Side-chain edits in a nanobody designed against DinI

The target was damage-inducible protein DinI, a small bacterial protein that modulates the SOS response to DNA damage. The site comprised a helical face with neighboring strands and loops, and the binder was a 119-residue nanobody (VHH). All structures and outcomes were predicted from models of the interface, and none was measured.

Target sequence: MRIEICIAKEKMTKMPTGAVDALKEELTRRISKRYDDVEVIVKSASNDGLTILRAVDKESAQEFVQETLQNVWETADDWFIH

Starting nanobody: QVQLVESGGGLVQAGGSLRLSCAASGSIDFVIFMGWYRQAPGKQRELVAAINDFVTPSYADSVKGRFTISRDNAKNTVYLQMNSLKPGDTAVYYCNLKGLDGGRYRNYWGQGTQVTVSS

Modelled complex:
Amino acid sequence: MRIEICIAKEKMTKMPTGAVDALKEELTRRISKRYDDVEVIVKSASNDGLTILRAVDKESAQEFVQETLQNVWETADDWFIH
Amino acid sequence: QVQLVESGGGLVQAGGSLRLSCAASGSIDFVIFMGWYRQAPGKQRELVAAINDFVTPSYADSVKGRFTISRDNAKNTVYLQMNSLKPGDTAVYYCNLKGLDGGRYRNYWGQGTQVTVSS
């Protein structure tokens, strides 16, 4: 399973050093509890977005990843640097 | 600095509707998360609805189908439309904003607005 998180360019330039890696690690840890071979990619783009590729059950995977990412953002106090 | 100002609370009869607003004043580099929480007397604060730029809005099970969160990005304002209100929705409602400001993570809370639903 491959998860691509697109962050708008103007936001990406304002990300603190290490924040992208922290996001990748936190999301990978949570999703790997349910799915094998998880790859999280964070990239700069024109708009914010979330894309899920190579999922066996695309609807369930999309629902789980969306809920997980929302929860990751909600709990940013716990893992976001600075 | 960002300040969050909630409005739209009040007293309403069961079955009624209210629309809460949360306006962010000041500048912020970008918003990661905006949410509405509520706290009833003697209970812990709970997340009611949340919105961000990456995924569809989420809701607590107790409010699904009745509440709708929305955002006006031009005004940095988030709304909570509350329909079919029940006495159990009585609580202080708080706006929360998590974001980056000056390259640093910030977590902002509003003062809260009282919602009271009478039977």

Residues are numbered sequentially along each chain, not by an antibody scheme. In the starting model, the binder's CDR1 lay against target K11, K14, M15, W73, E74 and F80. CDR2 reached the target's strands around I7 and G49 and its helix from Q66 to W73, while CDR3 met target P16, D77 and F80. Each variant was made from, and compared with, the best design so far, called the current lead. Edits always refer to binder residues.

Variant 1. I51L+Y105K, in CDR2 and CDR3, ranked lower than the starting design and was dropped. Binder I51 had only grazed target Q70, whereas Y105 had rested on target A76, D77 and F80 and hydrogen-bonded to D77. The variant could not be placed reliably on the target. Losing the aromatic ring may have been costly, but the edits were not tested separately.

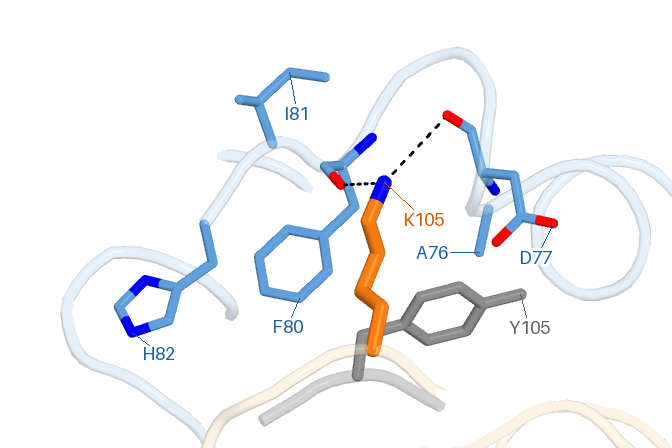
Y105K beside target A76, D77, F80 and H82, with the old side chain gray, the new one orange and target residues blue. Only one of the repeated predictions is pictured each time, with dashes for its possible hydrogen bonds; the description keeps to bonds found in a majority of the models.

Variant 2. The CDR3 edit N107H was computed to be unfavorable and was not kept. The asparagine had touched and hydrogen-bonded to target D77. With histidine the binding geometry was uncertain, so a poor fit of the bulkier ring was only a possible explanation.

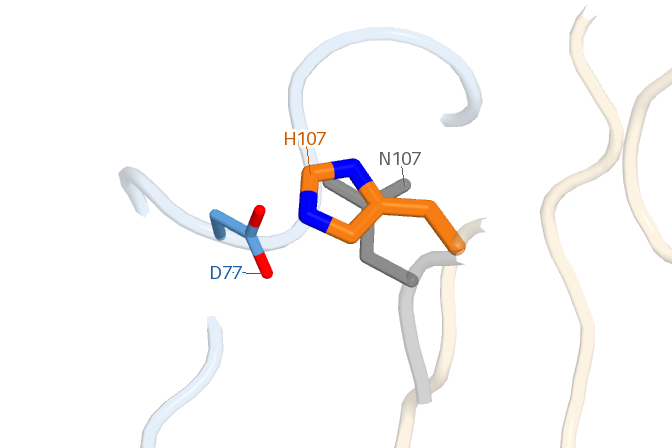
N107H beside target D77.

Variant 3. F54W, in CDR2, ranked much higher and became the current lead. Phenylalanine had occupied a pocket formed by target I5, I7, D48, G49, L69 and W73. Tryptophan kept the packing on D48, G49, L69 and W73 and added a hydrogen bond to the backbone of target C6. The indole probably suited the pocket because it combines a broad nonpolar face with an NH donor. Binder Y105 also gained a hydrogen bond to the backbone of target D77.

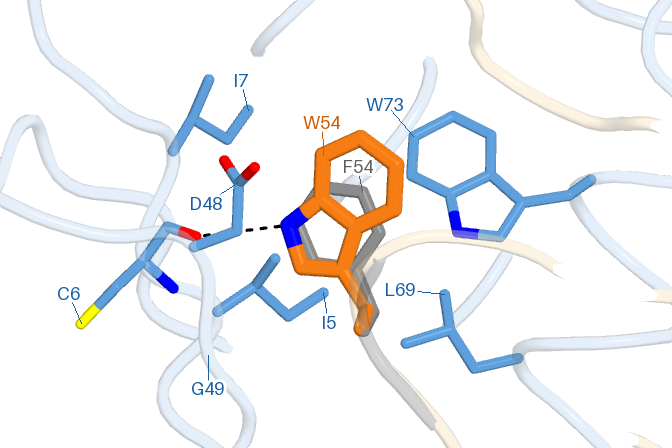
F54W among target I5, C6, I7, D48, G49, L69 and W73.

Variant 4. With N52W in CDR2, the design ranked far lower, and the current lead stood. The asparagine had hydrogen-bonded to target Q70, while the tryptophan variant yielded no dependable model of the complex. There may have been too little room for an indole against this helix.

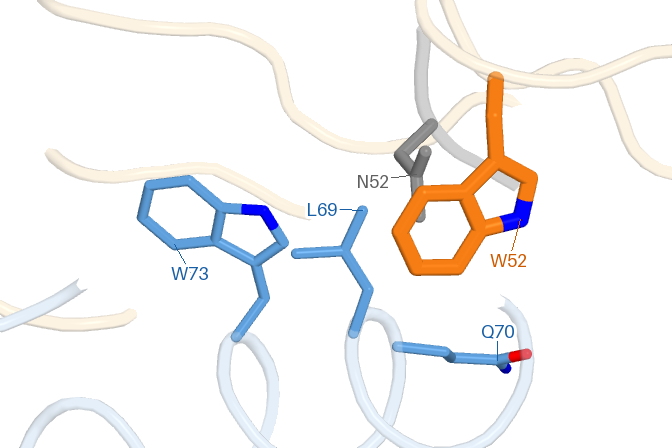
N52W near target L69, Q70 and W73.

Variant 5. G103P, in CDR3, was computed to be unfavorable and was discarded. Glycine had brushed target K14 and P16, and proline brushed only P16. Binder D29 traded its salt bridge with target K14 for a backbone hydrogen bond, and binder F30 lost its packing on K14. New polar contacts from binder Y37 to target E74 and binder K98 to target D77 evidently did not compensate. Proline's constrained backbone may have shifted the loop.

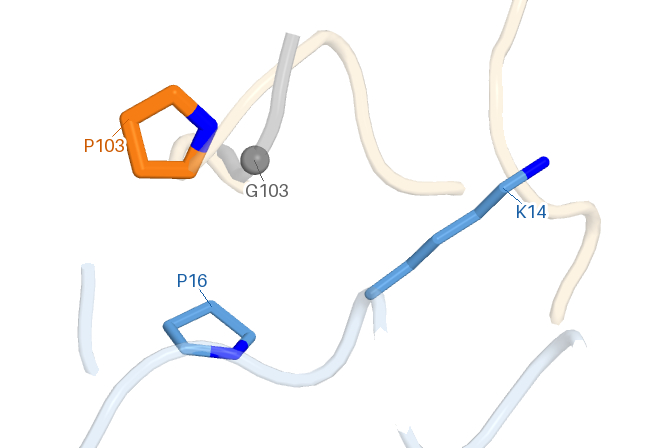
G103P near target K14 and P16.

Variant 6. The CDR3 edit L100I was computed to be favorable and was carried forward. Leucine had contacted target M15, P16 and F80, and isoleucine retained P16 and F80, while binder N52 gained packing on target W73. The beta-branched side chain may have seated the loop better on this nonpolar patch, although the contacts did not clearly explain the gain.

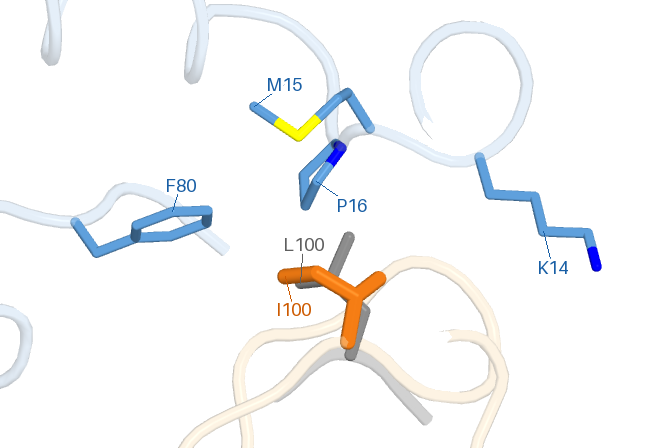
L100I near target K14, M15, P16 and F80.

Variant 7. N52T left the ranking essentially unchanged and was not adopted. Like asparagine, threonine hydrogen-bonded to target Q70 and lay against W73, suggesting that either small polar residue could serve at this CDR2 position. Nearby changes, including loss of the hydrogen bond from binder T56 to target Q66, had little net effect.

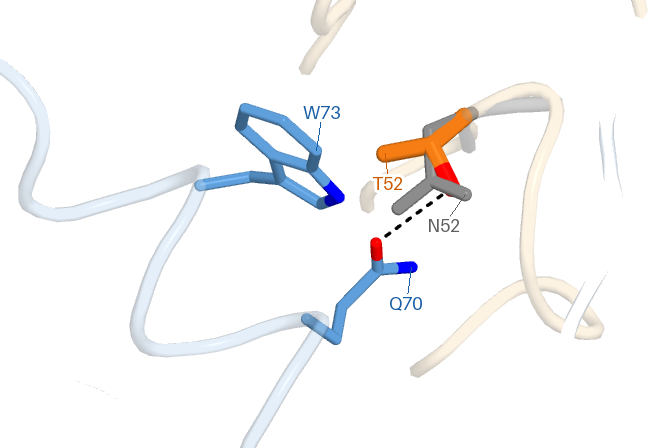
N52T beside target Q70 and W73.

Variant 8. M34S+V55T ranked higher, and both edits entered the current lead. Binder position 34, in CDR1, made no persistent target contact with either residue. In CDR2, valine had touched target Q66, L69 and Q70, and threonine kept Q66 and L69. Its similar shape and added hydroxyl may have suited this partly polar surface, but the contacts did not account for the improvement, and neither edit could be credited alone.

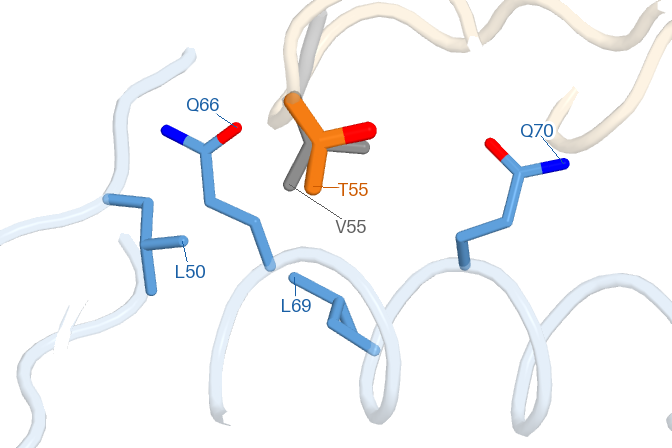
V55T near target L50, Q66, L69 and Q70.

Variant 9. W54R was computed to be strongly unfavorable and was set aside. In the current lead, this CDR2 tryptophan bonded to the target C6 backbone and packed against I7, D48, G49, L69 and W73. Arginine lost that bond and packed only on target I5 and L69. The contacts of binder N52 with target W73 and binder T56 with target Q66 also disappeared. A flexible, charged chain was probably a poor substitute for a flat ring in this largely nonpolar pocket.

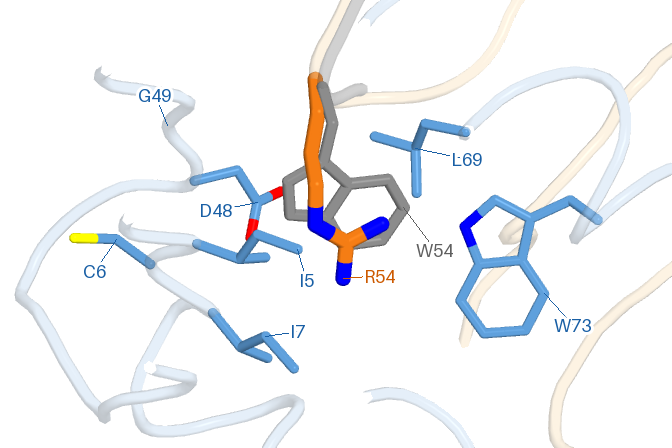
W54R among target I5, C6, I7, D48, G49, L69 and W73.

Variant 10. I32L, in CDR1, ranked level with the current lead, which was retained. Both isomers packed against target W73 and F80, so this aromatic patch appeared to accept either branching pattern.

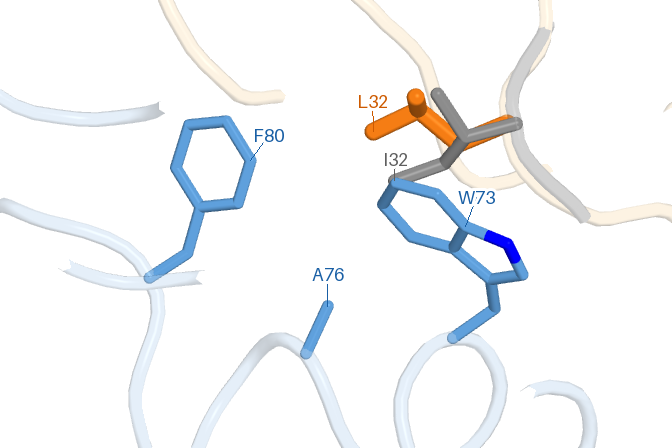
I32L near target W73, A76 and F80.

Variant 11. The CDR3 edit G103E was computed to be neutral and was not taken up. Where glycine had only skimmed target K14 and P16, glutamate packed against K14, though without a salt bridge. Binder F30 lost its own contact with K14, so the variant may simply have exchanged one contact for another.

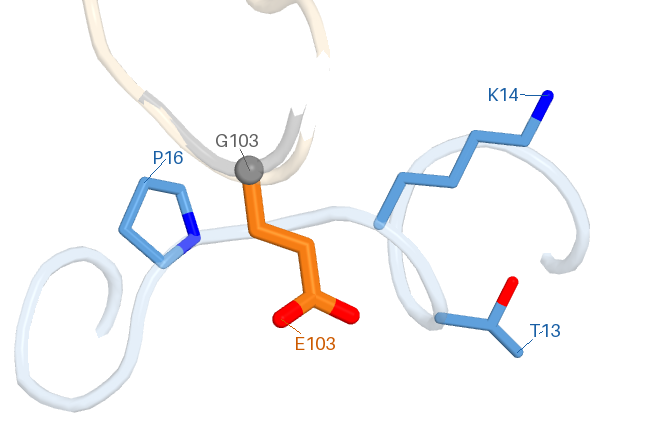
G103E near target T13, K14 and P16.

Variant 12. R104E made no appreciable difference to the ranking and was left out. Both side chains at this CDR3 position made only glancing contact with target P16 and H82. The position was presumably too peripheral for a charge reversal to matter.

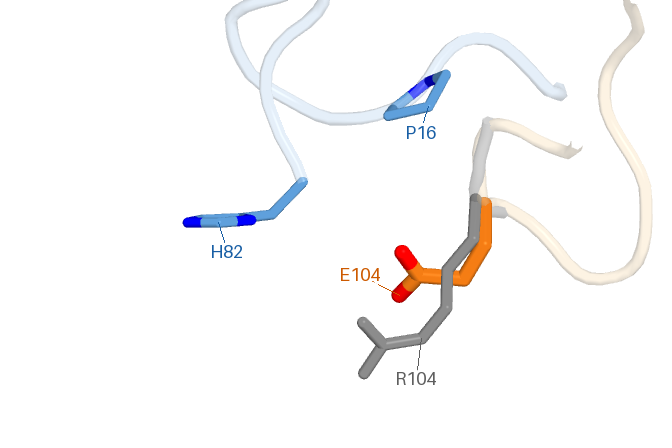
R104E near target P16 and H82.

Variant 13. The paired CDR1 edits F30L+I32P ranked lower and were discarded. Leucine preserved the phenylalanine's contacts with target K11, K14 and M15. Proline kept the isoleucine's contact with target W73 but no longer reached F80, and binder N52 lost its packing on W73. Poorer coverage of these aromatics was a plausible cause, although neither edit was isolated.

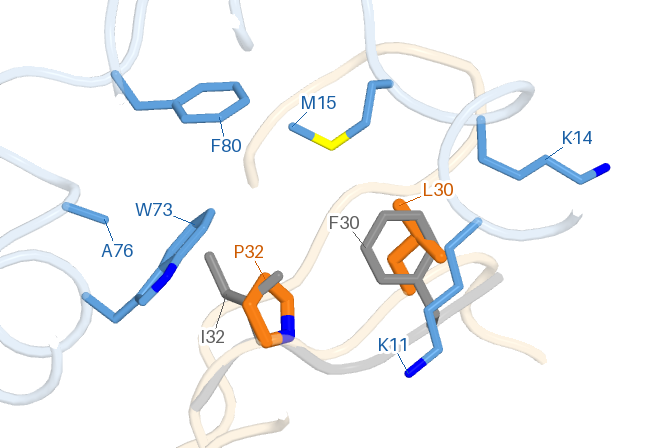
F30L+I32P near target K11, K14, M15, W73, A76 and F80.

Variant 14. D53Y, in CDR2, was computed to be unfavorable, so aspartate stayed. It had formed a salt bridge with target K11 while lying close to the like-charged target D48. Tyrosine packed on both but could not pair with the lysine's charge. The salt bridge was apparently worth more than relief of the repulsion.

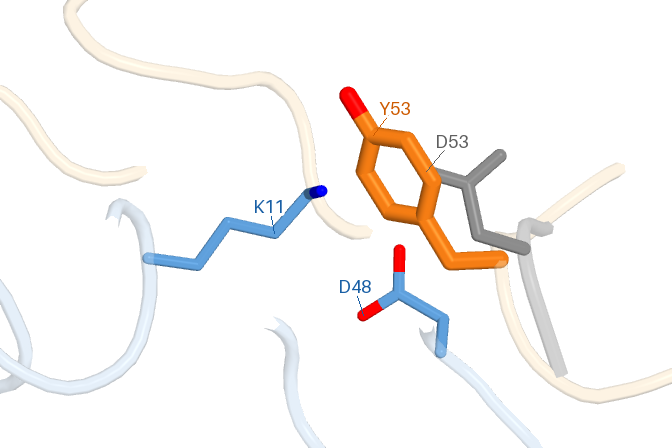
D53Y beside target K11 and D48.

Variant 15. N52W+T55K, both in CDR2, ranked far below the current lead and was dropped. Tryptophan touched target Q70 but lost the asparagine's hydrogen bond to it and its contact with W73. Lysine kept the threonine's contact with target Q66 but not L69. The nanobody shifted on the target, bringing binder F30 onto W73 and F80 and pulling binder F33 off W73 and E74. Crowding at position 52 would agree with variant 4, although the lysine may have contributed.

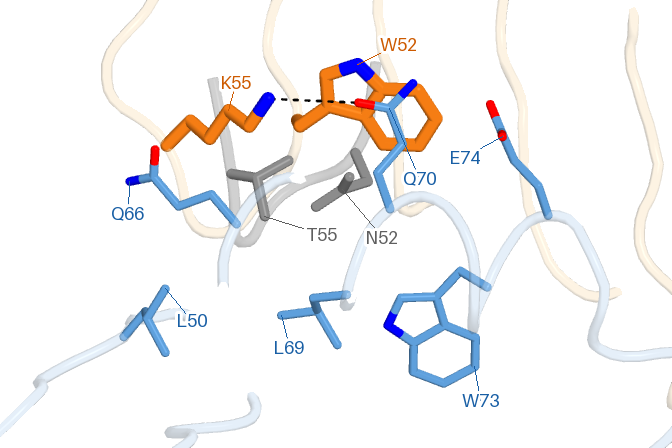
N52W+T55K near target Q66, L69, Q70, W73 and E74.

Variant 16. For I32D in CDR1, the computed effect was strongly unfavorable, and the edit was not kept. Isoleucine had spanned target W73 and F80, whereas aspartate reached only W73. Binder Y105 also lost its hydrogen bond to target D77, although binder K98 gained a salt bridge there. Placing a carboxylate against aromatic rings probably cost both hydration and nonpolar packing.

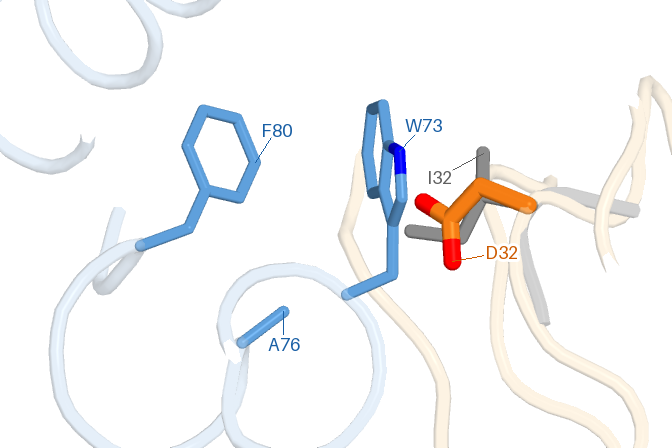
I32D near target W73, A76 and F80.

Variant 17. The CDR2 pair D53N+W54N ranked much lower and was set aside. At position 53, the salt bridge to target K11 became a hydrogen bond, and a backbone hydrogen bond to target W73 appeared. Binder N54 still bonded to the target C6 backbone and also bonded to W73, but of the tryptophan's packing it kept only L69. Hydrogen bonds apparently could not make up for the combined loss of ring and charge.

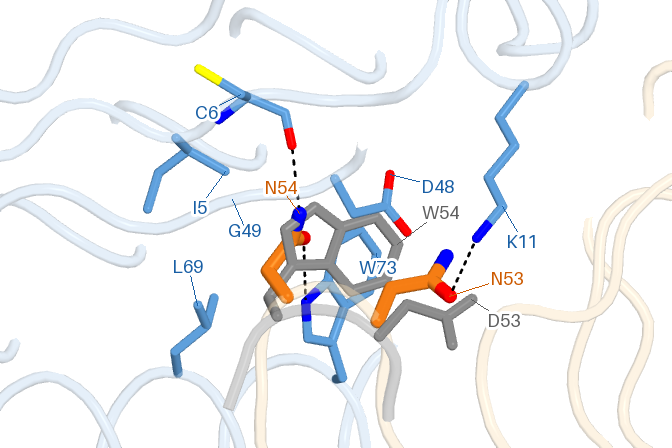
D53N+W54N among target I5, C6, K11, D48, G49, L69 and W73.

Variant 18. W54Y was computed to be unfavorable, leaving tryptophan in CDR2. Tyrosine filled much of the same pocket, touching target I5 in place of I7, but hydrogen-bonded to target D48 instead of the C6 backbone. Its penalty was milder than arginine's, consistent with a pocket that favored an aromatic ring and was best matched by indole.

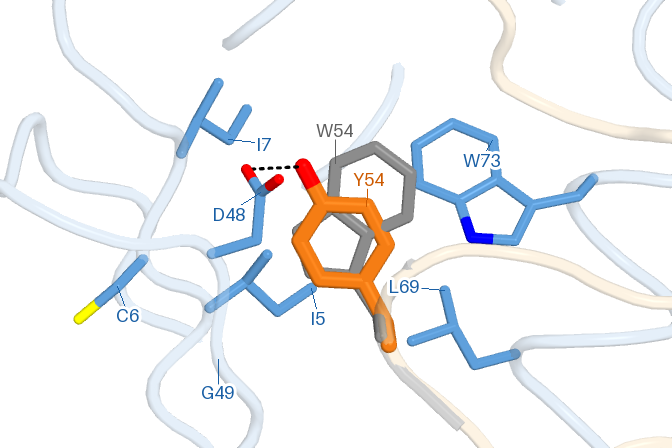
W54Y among target I5, C6, I7, D48, G49, L69 and W73.

Variant 19. With N107S in CDR3, the ranking stayed about the same, and asparagine was retained. Serine gave up the hydrogen bond to target D77 and scarcely reached it, while binder K98 formed a salt bridge with D77 that may have compensated. This suggested that histidine's difficulty in variant 2 involved more than losing that bond.

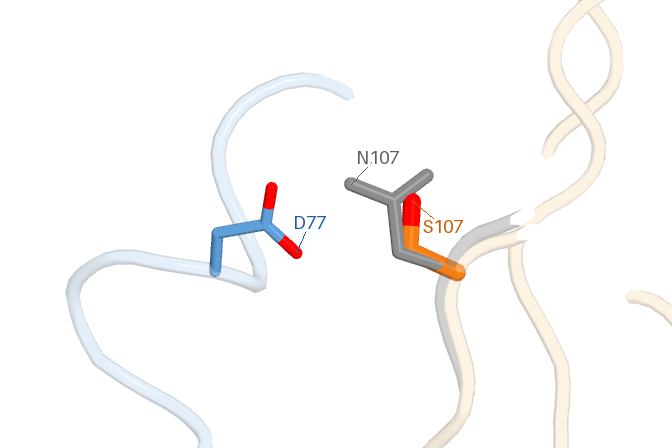
N107S beside target D77.

The best design overall was variant 8, carrying M34S+F54W+V55T+L100I. It ranked far higher than the starting nanobody, and its interface was predicted with confidence.

Final nanobody: QVQLVESGGGLVQAGGSLRLSCAASGSIDFVIFSGWYRQAPGKQRELVAAINDWTTPSYADSVKGRFTISRDNAKNTVYLQMNSLKPGDTAVYYCNLKGIDGGRYRNYWGQGTQVTVSS

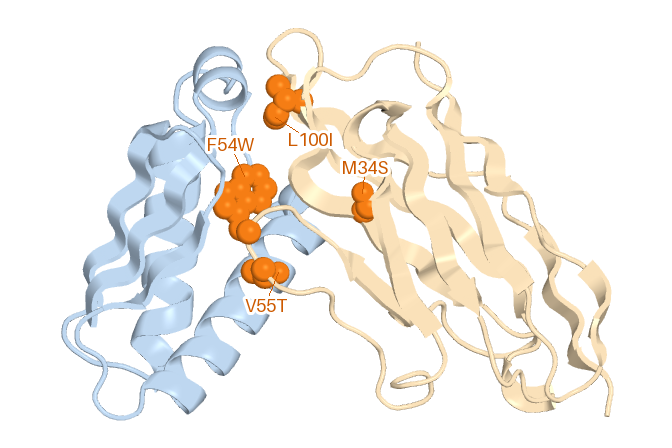
The final complex, with the target pale blue, the binder pale orange and side chains that differ from the start shown as orange spheres.

Above all, the predictions favored tryptophan at binder position 54, filling the pocket between target I7, G49, L69 and W73 and bonding to the C6 backbone. Beside it, they favored aspartate at 53 to pair with target K11, and a small polar residue at 52, asparagine or threonine, to bond with target Q70. Target W73 and F80 were best covered by isoleucine or leucine at binder position 32, and target P16 and F80 by isoleucine at 100. Threonine at 55 was favored together with serine at 34. The best model also kept binder D29 and F30 against target K14, F33 against W73 and Y105 against D77 and F80, though none was edited alone.

Binder positions 103 and 104 tolerated glutamate, and 107 tolerated serine. The predictions argued against tryptophan at 52, tyrosine at 53, proline at 103, histidine at 107 and, most clearly, charged side chains at 32 or 54, where the target offered mainly nonpolar surface.